# Designing a minibinder for the strand edge of RimP

This site on RimP, a ribosome maturation factor from a Flavobacteriaceae bacterium, posed a mixed chemical problem. A binder had to satisfy the backbone hydrogen bonds of an exposed strand while covering a neighboring helix that ran from hydrophobic to positively charged. Every structure and binding outcome described here was computed, not measured.

Target sequence: MLRNIIEIELANCLKNREDLFLIDLDIALDNSIKIIIDGDRGVSVDDCMYVSRSIKHSIDRDEYDFSLEVSSSGALTPLSSIRQYMKNIGRILFVRTTNDINYEAKLIDADSNQISLFWKQREKKPIGKGKITVEKKIDLLYKDIIEAKVKIKH

Starting binder, 88 residues: DLEAARAAFRADPERFVEEFIDGADVPVALRLGDDMVLVARRLPDGTVVVQRVQGDNVSVYQFQSRDLASALERARRVLLEEADRRLQ

Computed backbone of the complex, before any changes:
């Protein structure tokens, strides 16, 4: 089966390149294959070509017509892997949660279960007039995150 | 010339893409918009390869078919979809 061939070869390719990891694999009914990868230090054209050639060579051309896309995960794409969160520690994220709360906050930590966000907020003093800056922190489980995106630097 | 290429693409997108891919005995590059580059070429085995680079976004497409016309048709569709998004 085409899917099984691709999954085996992807595992082999990525075993040889531990800095690269799979984000998504989609195989349509017309044999359109879409592979999205990311990397701890980013993804180059040569990286995509490496994976693409390996997959192409594993497929019998006499048996299958196919199209193959190997793409990097873009900066505007929502984060979906723990390794993507980890490489973005120190960045500002836009995070929407399952209870529909939105955060714009610095990602200060990420582990296998959760992320930690930090921001500063102006609040009224408990006593007296004026406002103070309060530091805020929250830990969010990955299951409680609907979408997280990196704020693009200018 | 990029302005001539953009004008030709706007006039007849399907014809332009067809000629761009079909003429690629060596790698041929086309710059679209501010930051997108497409590089297309044909491999000796008849595979059509398209590389798209846009900032941090990189894609490599390979189109393999039992005949070259089918591979070119798939490549043309991808190129038209990418270029259409850029020219809107």
């Amino acid at each position: 089966m085409l899917r099984n061939i691709i999954e085996i070869e992807l595992a082999n390719c990525l075993k040889n390149r531990e800095d690269l990891f799979l984000i998504d694999l989609d195989i349509a009914l017309d044999n359109s294959i879409k592979i999205i990868i990311d990397g701890d230090r980013g993804v180059s054209v040569d990286d995509c070509m490496y994976v693409s050639r390996s997959i192409k060579h594993s497929i019998d051309r006499d048996e299958y017509d196919f199209s193959l896309e190997v793409s990097s995960s873009g900066a505007l794409t929502p984060l979906s892997s723990i390794r993507q969160y980890m490489k973005n520690i120190g960045r500002i994220l836009f995070v929407r949660t399952t209870n529909d709360i939105n955060y714009e906050a610095k990602l200060i930590d990420a582990d296998s279960n959760q992320i930690s966000l930090f921001w500063k907020q102006r609040e009224k003093k408990p006593i007296g007039k004026g406002k103070i800056t309060v530091e805020k922190k929250i830990d969010l489980l990955y299951k409680d995150i609907i979408e997280a995106k990196v704020k693009i630097k200018h | 010339d990029l302005e001539a290429a953009r004008a030709a693409f706007r006039a007849d997108p399907e014809r332009f893409v067809e000629e761009f891919i079909d003429g690629a005995d060596v790698p041929v590059a086309l710059r679209l918009g501010d930051d997108m580059v497409l590089v297309a070429r044909r491999l000796p085995d008849g595979t059509v390869v398209v590389q798209r680079v846009q900032g941090d976004n990189v894609s490599v497409y390979q189109f393999q078919s039992r005949d070259l016309a089918s591979a070119l048709e798939r490549a043309r569709r991808v190129l038209l979809e990418e270029a259409d998004r850029r020219l809107q």

The binder's fourth strand paired with target Leu68, Val70 and Ser72, beside the target helix carrying Val45, Cys48, Met49, Arg53 and Lys56. Each trial mutated the working design, meaning the best binder so far, and was compared with it.

## The paired strand and its flanking loops

Trial 1 combined Asp45Gly and Phe63His. Binder Asp45 had formed salt bridges with target Lys56 and Arg61, and Phe63 had rested on target Ser67. The variant was predicted to bind far more weakly and had no reliable pose. Losing the charge pairing or loosening the loop with glycine could have contributed, as could the more polar histidine.

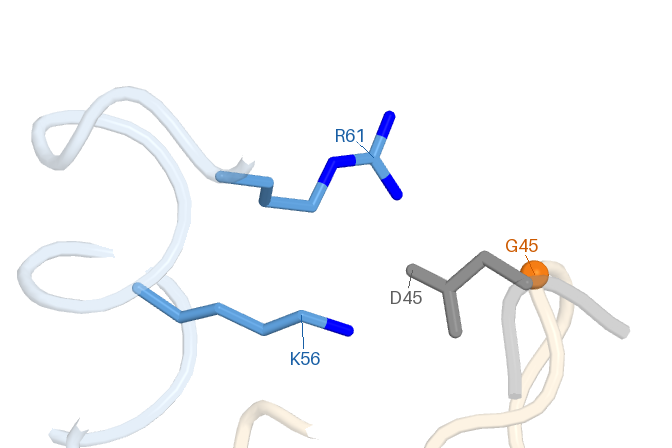
Asp45Gly near target Lys56 and Arg61, with the old side chain gray, the new one orange and target residues blue. Dashes in these pictures mark polar contacts in a single prediction; the description keeps to bonds found in a majority of the models.

Trial 2 made Val49Arg, Asn57Ala and Gln64Asn. Binder Val49 had grazed target Met49, Asn57 had brushed target Ser72 through Ala75, and Gln64 had lain against target Arg61 and Phe66. Predicted binding was about the same, and the mutations were not kept. Asn64 preserved that packing and added a hydrogen bond to target Tyr64's backbone. Arg49 packed on target Met49 but approached the like-charged Arg53, while binder Asp56 lost its bond to target Ser72, so gains and losses may have cancelled.

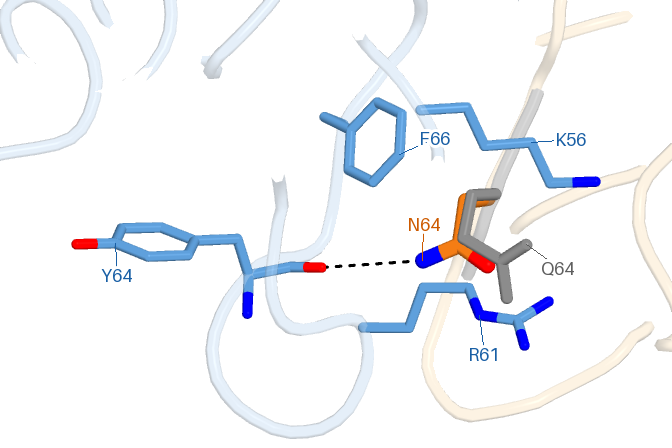
Gln64Asn beside target Lys56, Arg61, Tyr64 and Phe66.

Trial 3 introduced Gln51Leu and Val58Pro. Binder Gln51 had touched target Met49, while Val58 had packed on target Ser44, Val45 and Cys48 and paired with Ser72. Much weaker binding was predicted, with no dependable placement. Proline lacks the backbone NH used in strand pairing, which made it the likelier culprit.

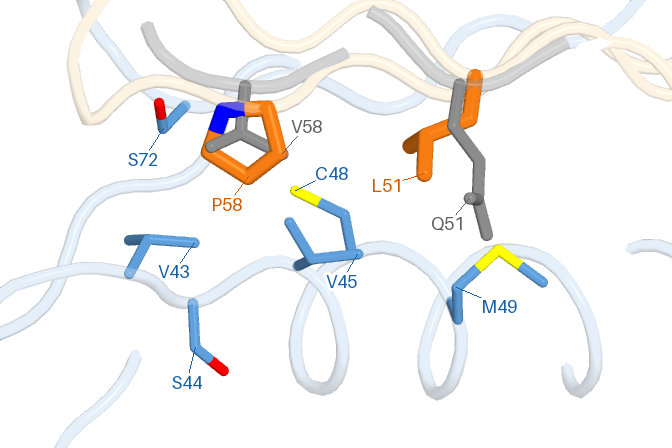
Val58Pro and Gln51Leu near target Val45, Cys48, Met49 and Ser72.

In trial 4 the mutations were Asp45Trp, Gln62Tyr and Arg74His. Binder Asp45 had bridged to target Lys56 and Arg61, Gln62 had hydrogen-bonded to target Ser52 and paired with Leu68, and Arg74 had reached target Asp30, Phe66 and Ser67. This combination was predicted to bind far more weakly, and its position was uncertain. Rings replaced flexible or charged side chains throughout, but no single one could be blamed.

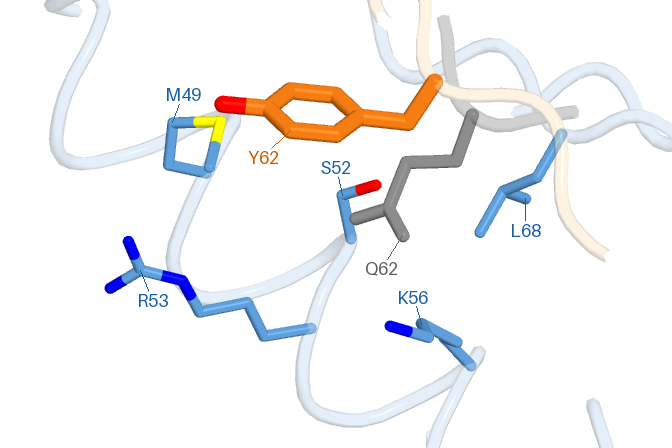
Gln62Tyr, overlaid on the earlier pose, near target Ser52, Arg53, Lys56 and Leu68.

Trial 5 paired Thr47Ile with Arg66Met. Binder Thr47 had hydrogen-bonded to target Lys56, and Arg66 had formed a salt bridge with target Asp65. The prediction was for much weaker binding, without a trustworthy pose. Both replacements put hydrophobic groups near target charges, perhaps leaving those charges poorly compensated.

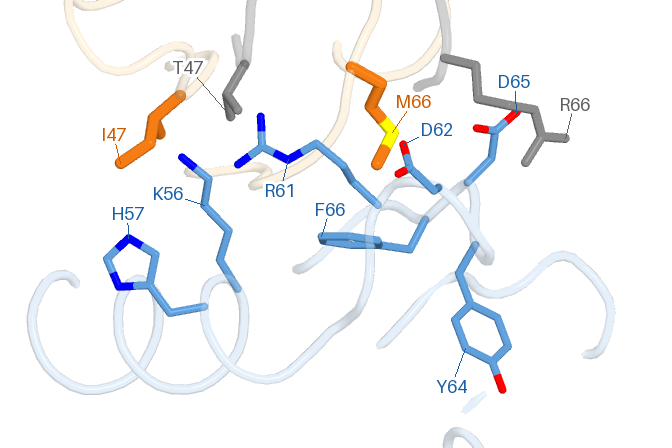
Arg66Met and Thr47Ile, overlaid on the earlier pose, near target Lys56, Arg61 and Asp65.

Trial 6 brought together Val58Leu, Tyr61His and Ser65Arg. Binder Val58 had sat against target Val45 and Cys48, Tyr61 against target Glu69, and Ser65 had hydrogen-bonded to target Asp65. Predicted binding became far weaker, and no clear complex emerged. Without new contacts to inspect, the cause remained open.

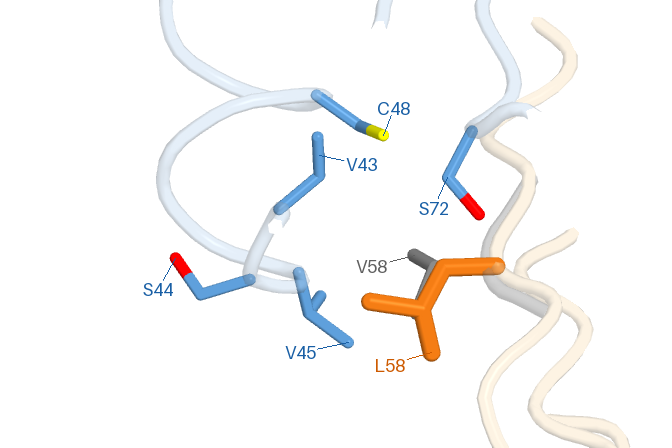
Val58Leu beside target Ser44, Val45, Cys48 and Ser72.

Trial 7 tested Leu43Gln, Tyr61His and Arg66Asn. Binder Leu43 had only skimmed target Lys56, Tyr61 had covered target Glu69, and Arg66 had paired with target Asp65. The binder was expected to bind much more weakly and could not be placed reliably. Tyr61His was shared with the previous trial, raising suspicion without isolating its effect.

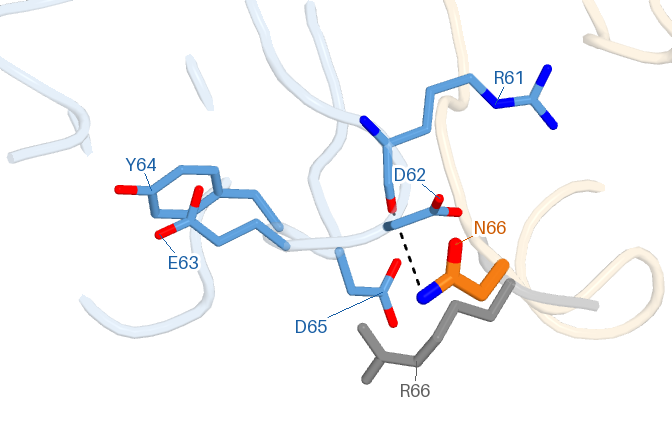
Arg66Asn near target Asp62, Tyr64 and Asp65.

Trial 8 combined Leu43Ala, Val60Ser and Gln64Arg. Binder Leu43 had lain at the fringe near target Lys56, Val60 had packed on target Cys48 and Met49, and Gln64 on target Arg61 and Phe66. Far weaker binding was predicted, with the pose unresolved. Serine probably suited the hydrophobic patch poorly, and the new arginine may have been repelled by target Arg61.

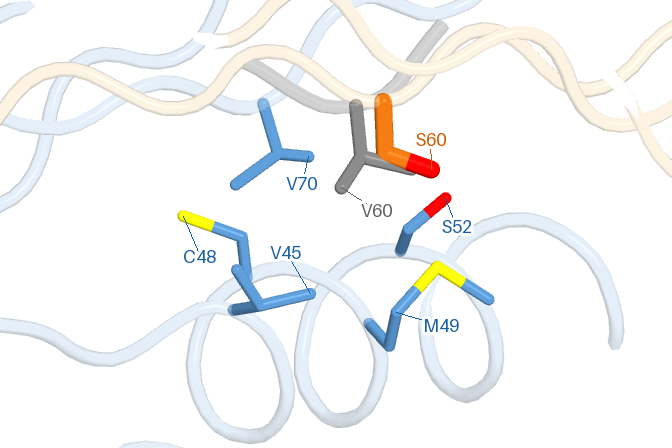
Val60Ser near target Val45, Cys48, Met49 and Val70.

Trial 9 made Tyr61Phe and Phe63Arg, where the binder's rings had rested on target Glu69 and Ser67, respectively. The pair was predicted to bind far more weakly and gave no credible pose. Removing the tyrosine hydroxyl or exchanging an aromatic ring for a charge might have mattered, but the two could not be separated.

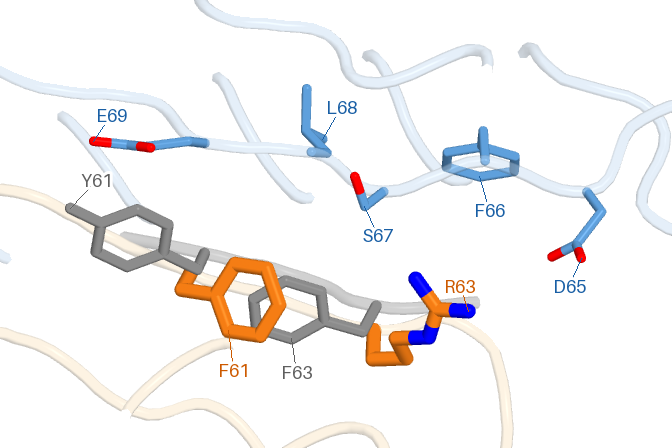
Phe63Arg and Tyr61Phe along target Asp65 through Glu69.

## The face of the target helix

Trial 10 introduced Arg41Tyr and Gln62Phe. Binder Arg41 had sat close to the like-charged target Arg53, while Gln62 had hydrogen-bonded to target Ser52 and packed on Lys56. This variant was predicted to bind far more tightly and became the working design. Tyr41 lightly touched target Met49, and Phe62 spread across target Met49, Ser52, Arg53 and Lys56 while keeping the backbone pairing with Leu68. Relief of repulsion, broader packing or both probably outweighed the lost hydrogen bonds, including that from binder Thr47 to target Lys56.

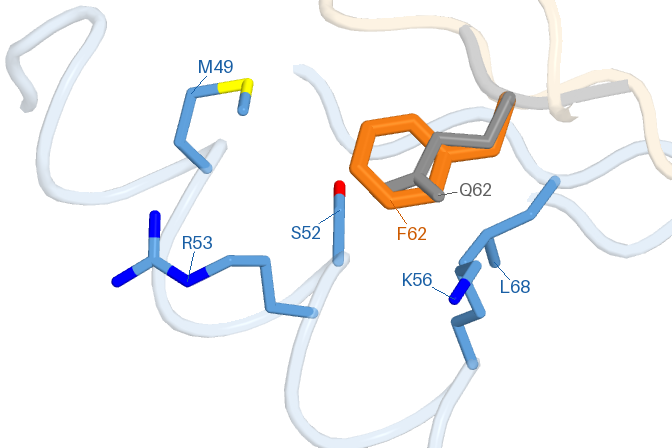
Gln62Phe against target Met49, Ser52, Arg53, Lys56 and Leu68.

Trial 11 applied Val58Leu, Phe62Asp and Arg66Asp. Binder Val58 had contacted target Ser44, Val45 and Cys48, Phe62 had covered the helix, and Arg66 had bridged to target Asp65. Tighter binding was predicted, and all three mutations were carried forward.

Leu58 kept valine's partners, Asp62 formed a salt bridge with target Lys56, and Asp66 made no lasting contact. Binder Asp45 lost its salt bridges, while binder Leu2 settled onto target Gly42, Val43 and Ser44. A small shift in seating may explain the gain. Val58Leu had also appeared in trial 6, so its companions or the surrounding sequence apparently mattered.

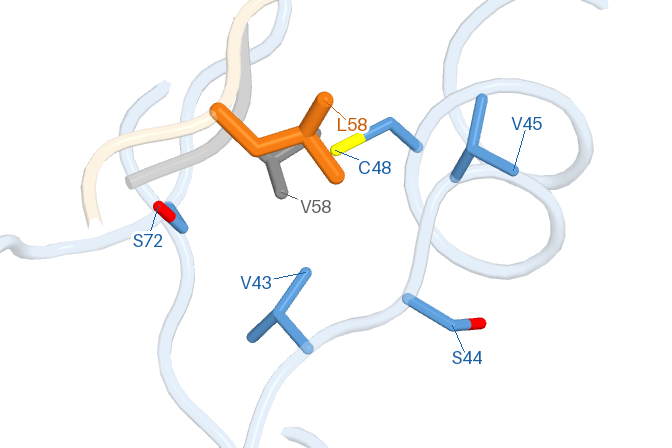
Val58Leu near target Val43, Ser44, Val45, Cys48 and Ser72.

Trial 12 made Asn57Gln, Asp62Phe and Asp66Arg. Binder Asn57 had hydrogen-bonded to target Ser72's backbone, Asp62 had paired with target Lys56, and Asp66 had lacked a steady partner. The result was predicted to bind more weakly. Phe62 and Arg66 recovered their helix packing and salt bridge, and binder Asp45 bridged again, but Gln57 only grazed the target and binder Leu2 lost its packing. Leu58 alone thus seemed insufficient to hold Leu2 in place.

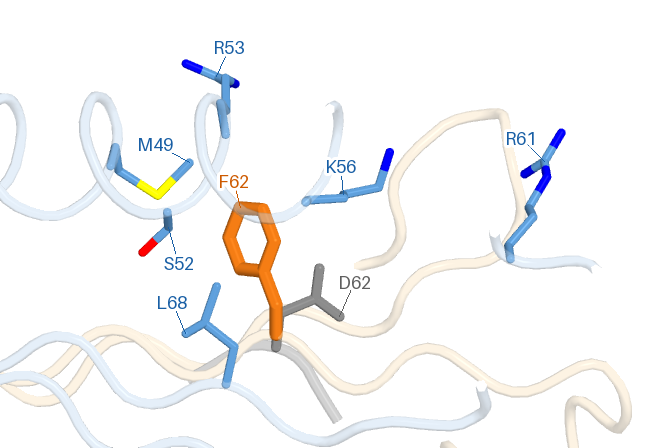
Asp62Phe beside target Met49, Ser52, Arg53 and Lys56.

Trial 13 combined Asp56Glu, Asp62Pro and Gln64Tyr. Binder Asp56 had contacted target Gly74 and Ala75, Asp62 had engaged target Lys56 and the Leu68 backbone, and Gln64 had hydrogen-bonded to target Arg61 and Phe66. Predicted binding was far weaker, with no convincing pose. Proline removed both a charge and a backbone NH, plausibly disrupting the paired strand.

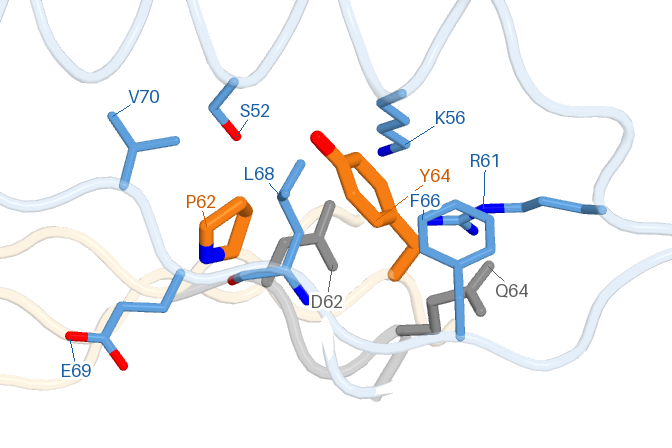
Gln64Tyr and Asp62Pro, overlaid on the earlier pose, near target Lys56, Arg61, Phe66 and Leu68.

Trial 14 tested Leu43Asp, Leu58Val and Gln64Val. Binder Leu43 had packed on target Met49, Leu58 on target Ser44, Val45 and Cys48, and Gln64 had bonded to target Arg61. The variant was predicted to bind much more weakly. Asp43 gained a salt bridge to target Lys56, Val58 kept the same partners, and Val64 packed without glutamine's bond to Arg61. Binder Leu2 again disengaged, suggesting that the extra charge pairing could not replace the lost packing.

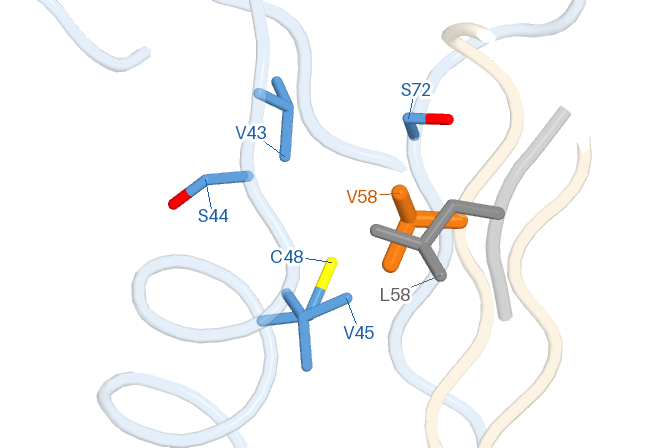
Leu58Val beside target Val43, Ser44, Val45, Cys48 and Ser72.

Trial 15 paired Leu58Met with Asp62Trp. Binder Leu58 had nestled against target Val45 and Cys48, and Asp62 had bridged to target Lys56. Much weaker binding was expected, and the placement was unreliable. Tryptophan removed the charge and may have been too bulky, though the more flexible methionine could also have contributed.

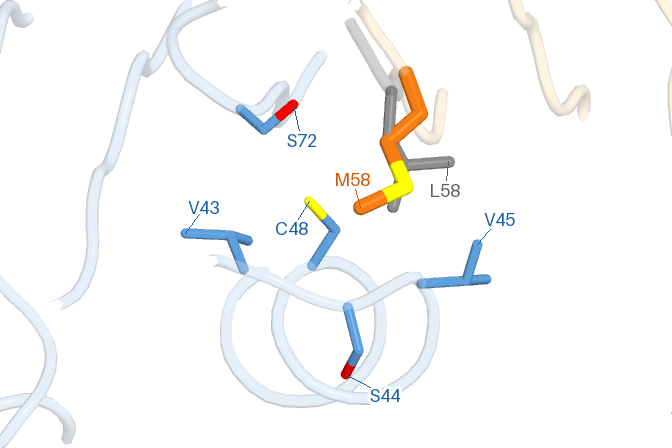
Leu58Met near target Ser44, Val45, Cys48 and Ser72.

Trial 16 made Tyr61Phe and Asp62Phe, replacing binder residues that had packed on target Glu69 and bridged to target Lys56. This design was predicted to bind far more weakly. Phe61 still touched Glu69 and Phe62 covered the helix, but binder Asp45 resumed its salt bridges and Leu2 lifted away, as in trial 12. Phe62 therefore seemed to favor a seating without the Leu2 contact, although the contacts did not explain the size of the loss.

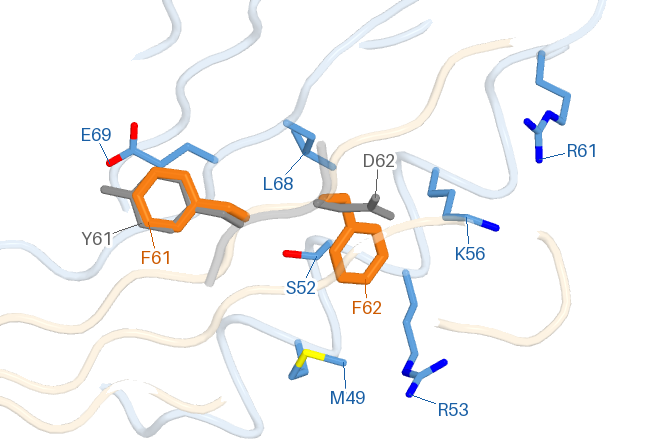
Asp62Phe and Tyr61Phe near target Met49, Arg53, Lys56 and Glu69.

## The binder's first helix and the target loops

Trial 17 introduced Leu2Thr, Arg6Lys and Asn57Trp. Binder Leu2 had packed on target Gly42 through Ser44, while Arg6 and Asn57 had hydrogen-bonded to the backbones of target Val43 and Ser72. Far weaker binding was predicted, in a different pose. Thr2 and Lys6 made no persistent contacts, and Trp57 bonded to target Ser73's backbone and packed on Gly74, Ala75 and Val150. Losing the helix contacts, accommodating the large ring or both may have moved the binder.

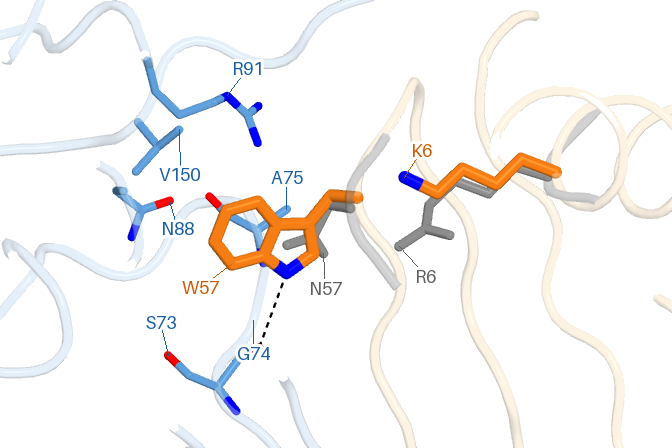
Asn57Trp and Arg6Lys, with the old binder overlaid on the new pose, and target Ser73, Gly74, Ala75 and Val150.

## What the site asked of a binder

The best design came from trial 11 and differed from the start by Arg41Tyr, Val58Leu, Gln62Asp and Arg66Asp. It was predicted to bind far more tightly than the starting binder, with a confidently modelled interface.

Final sequence: DLEAARAAFRADPERFVEEFIDGADVPVALRLGDDMVLVAYRLPDGTVVVQRVQGDNLSVYDFQSDDLASALERARRVLLEEADRRLQ

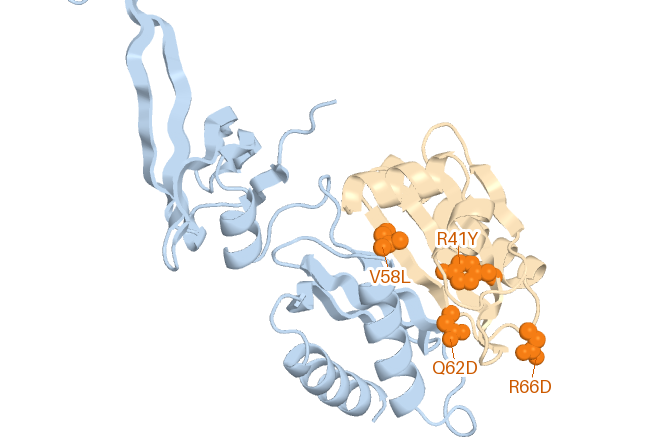
The final complex, with the target pale blue, the binder pale orange and mutated side chains as orange spheres.

The predictions favored an unbroken binder strand, with positions 58, 60 and 62 pairing to target Ser72, Val70 and Leu68. Its side chains followed the neighboring helix: aliphatic Leu58 and Val60 against target Val45, Cys48 and Met49, then acidic Asp62 toward target Lys56. Phenylalanine also served at 62, but the best combination used aspartate.

Around that strand, the models favored uncharged binder Tyr41 and Leu43 on target Met49, with binder Leu2 and Arg6 holding the target loop around Val43. Polar binder Asp56 and Asn57 secured one end of the strand, and Gln64 the other. Tyr61 looked worth keeping, since every variant replacing it was predicted to bind far more weakly, though always alongside other mutations.

Because mutations came in groups, the cautions were also inferences. The predictions argued against proline in the paired strand, a small polar residue at binder position 60, positive charge near target Arg53 or Arg61, and extra salt bridges gained at the expense of the first helix's packing.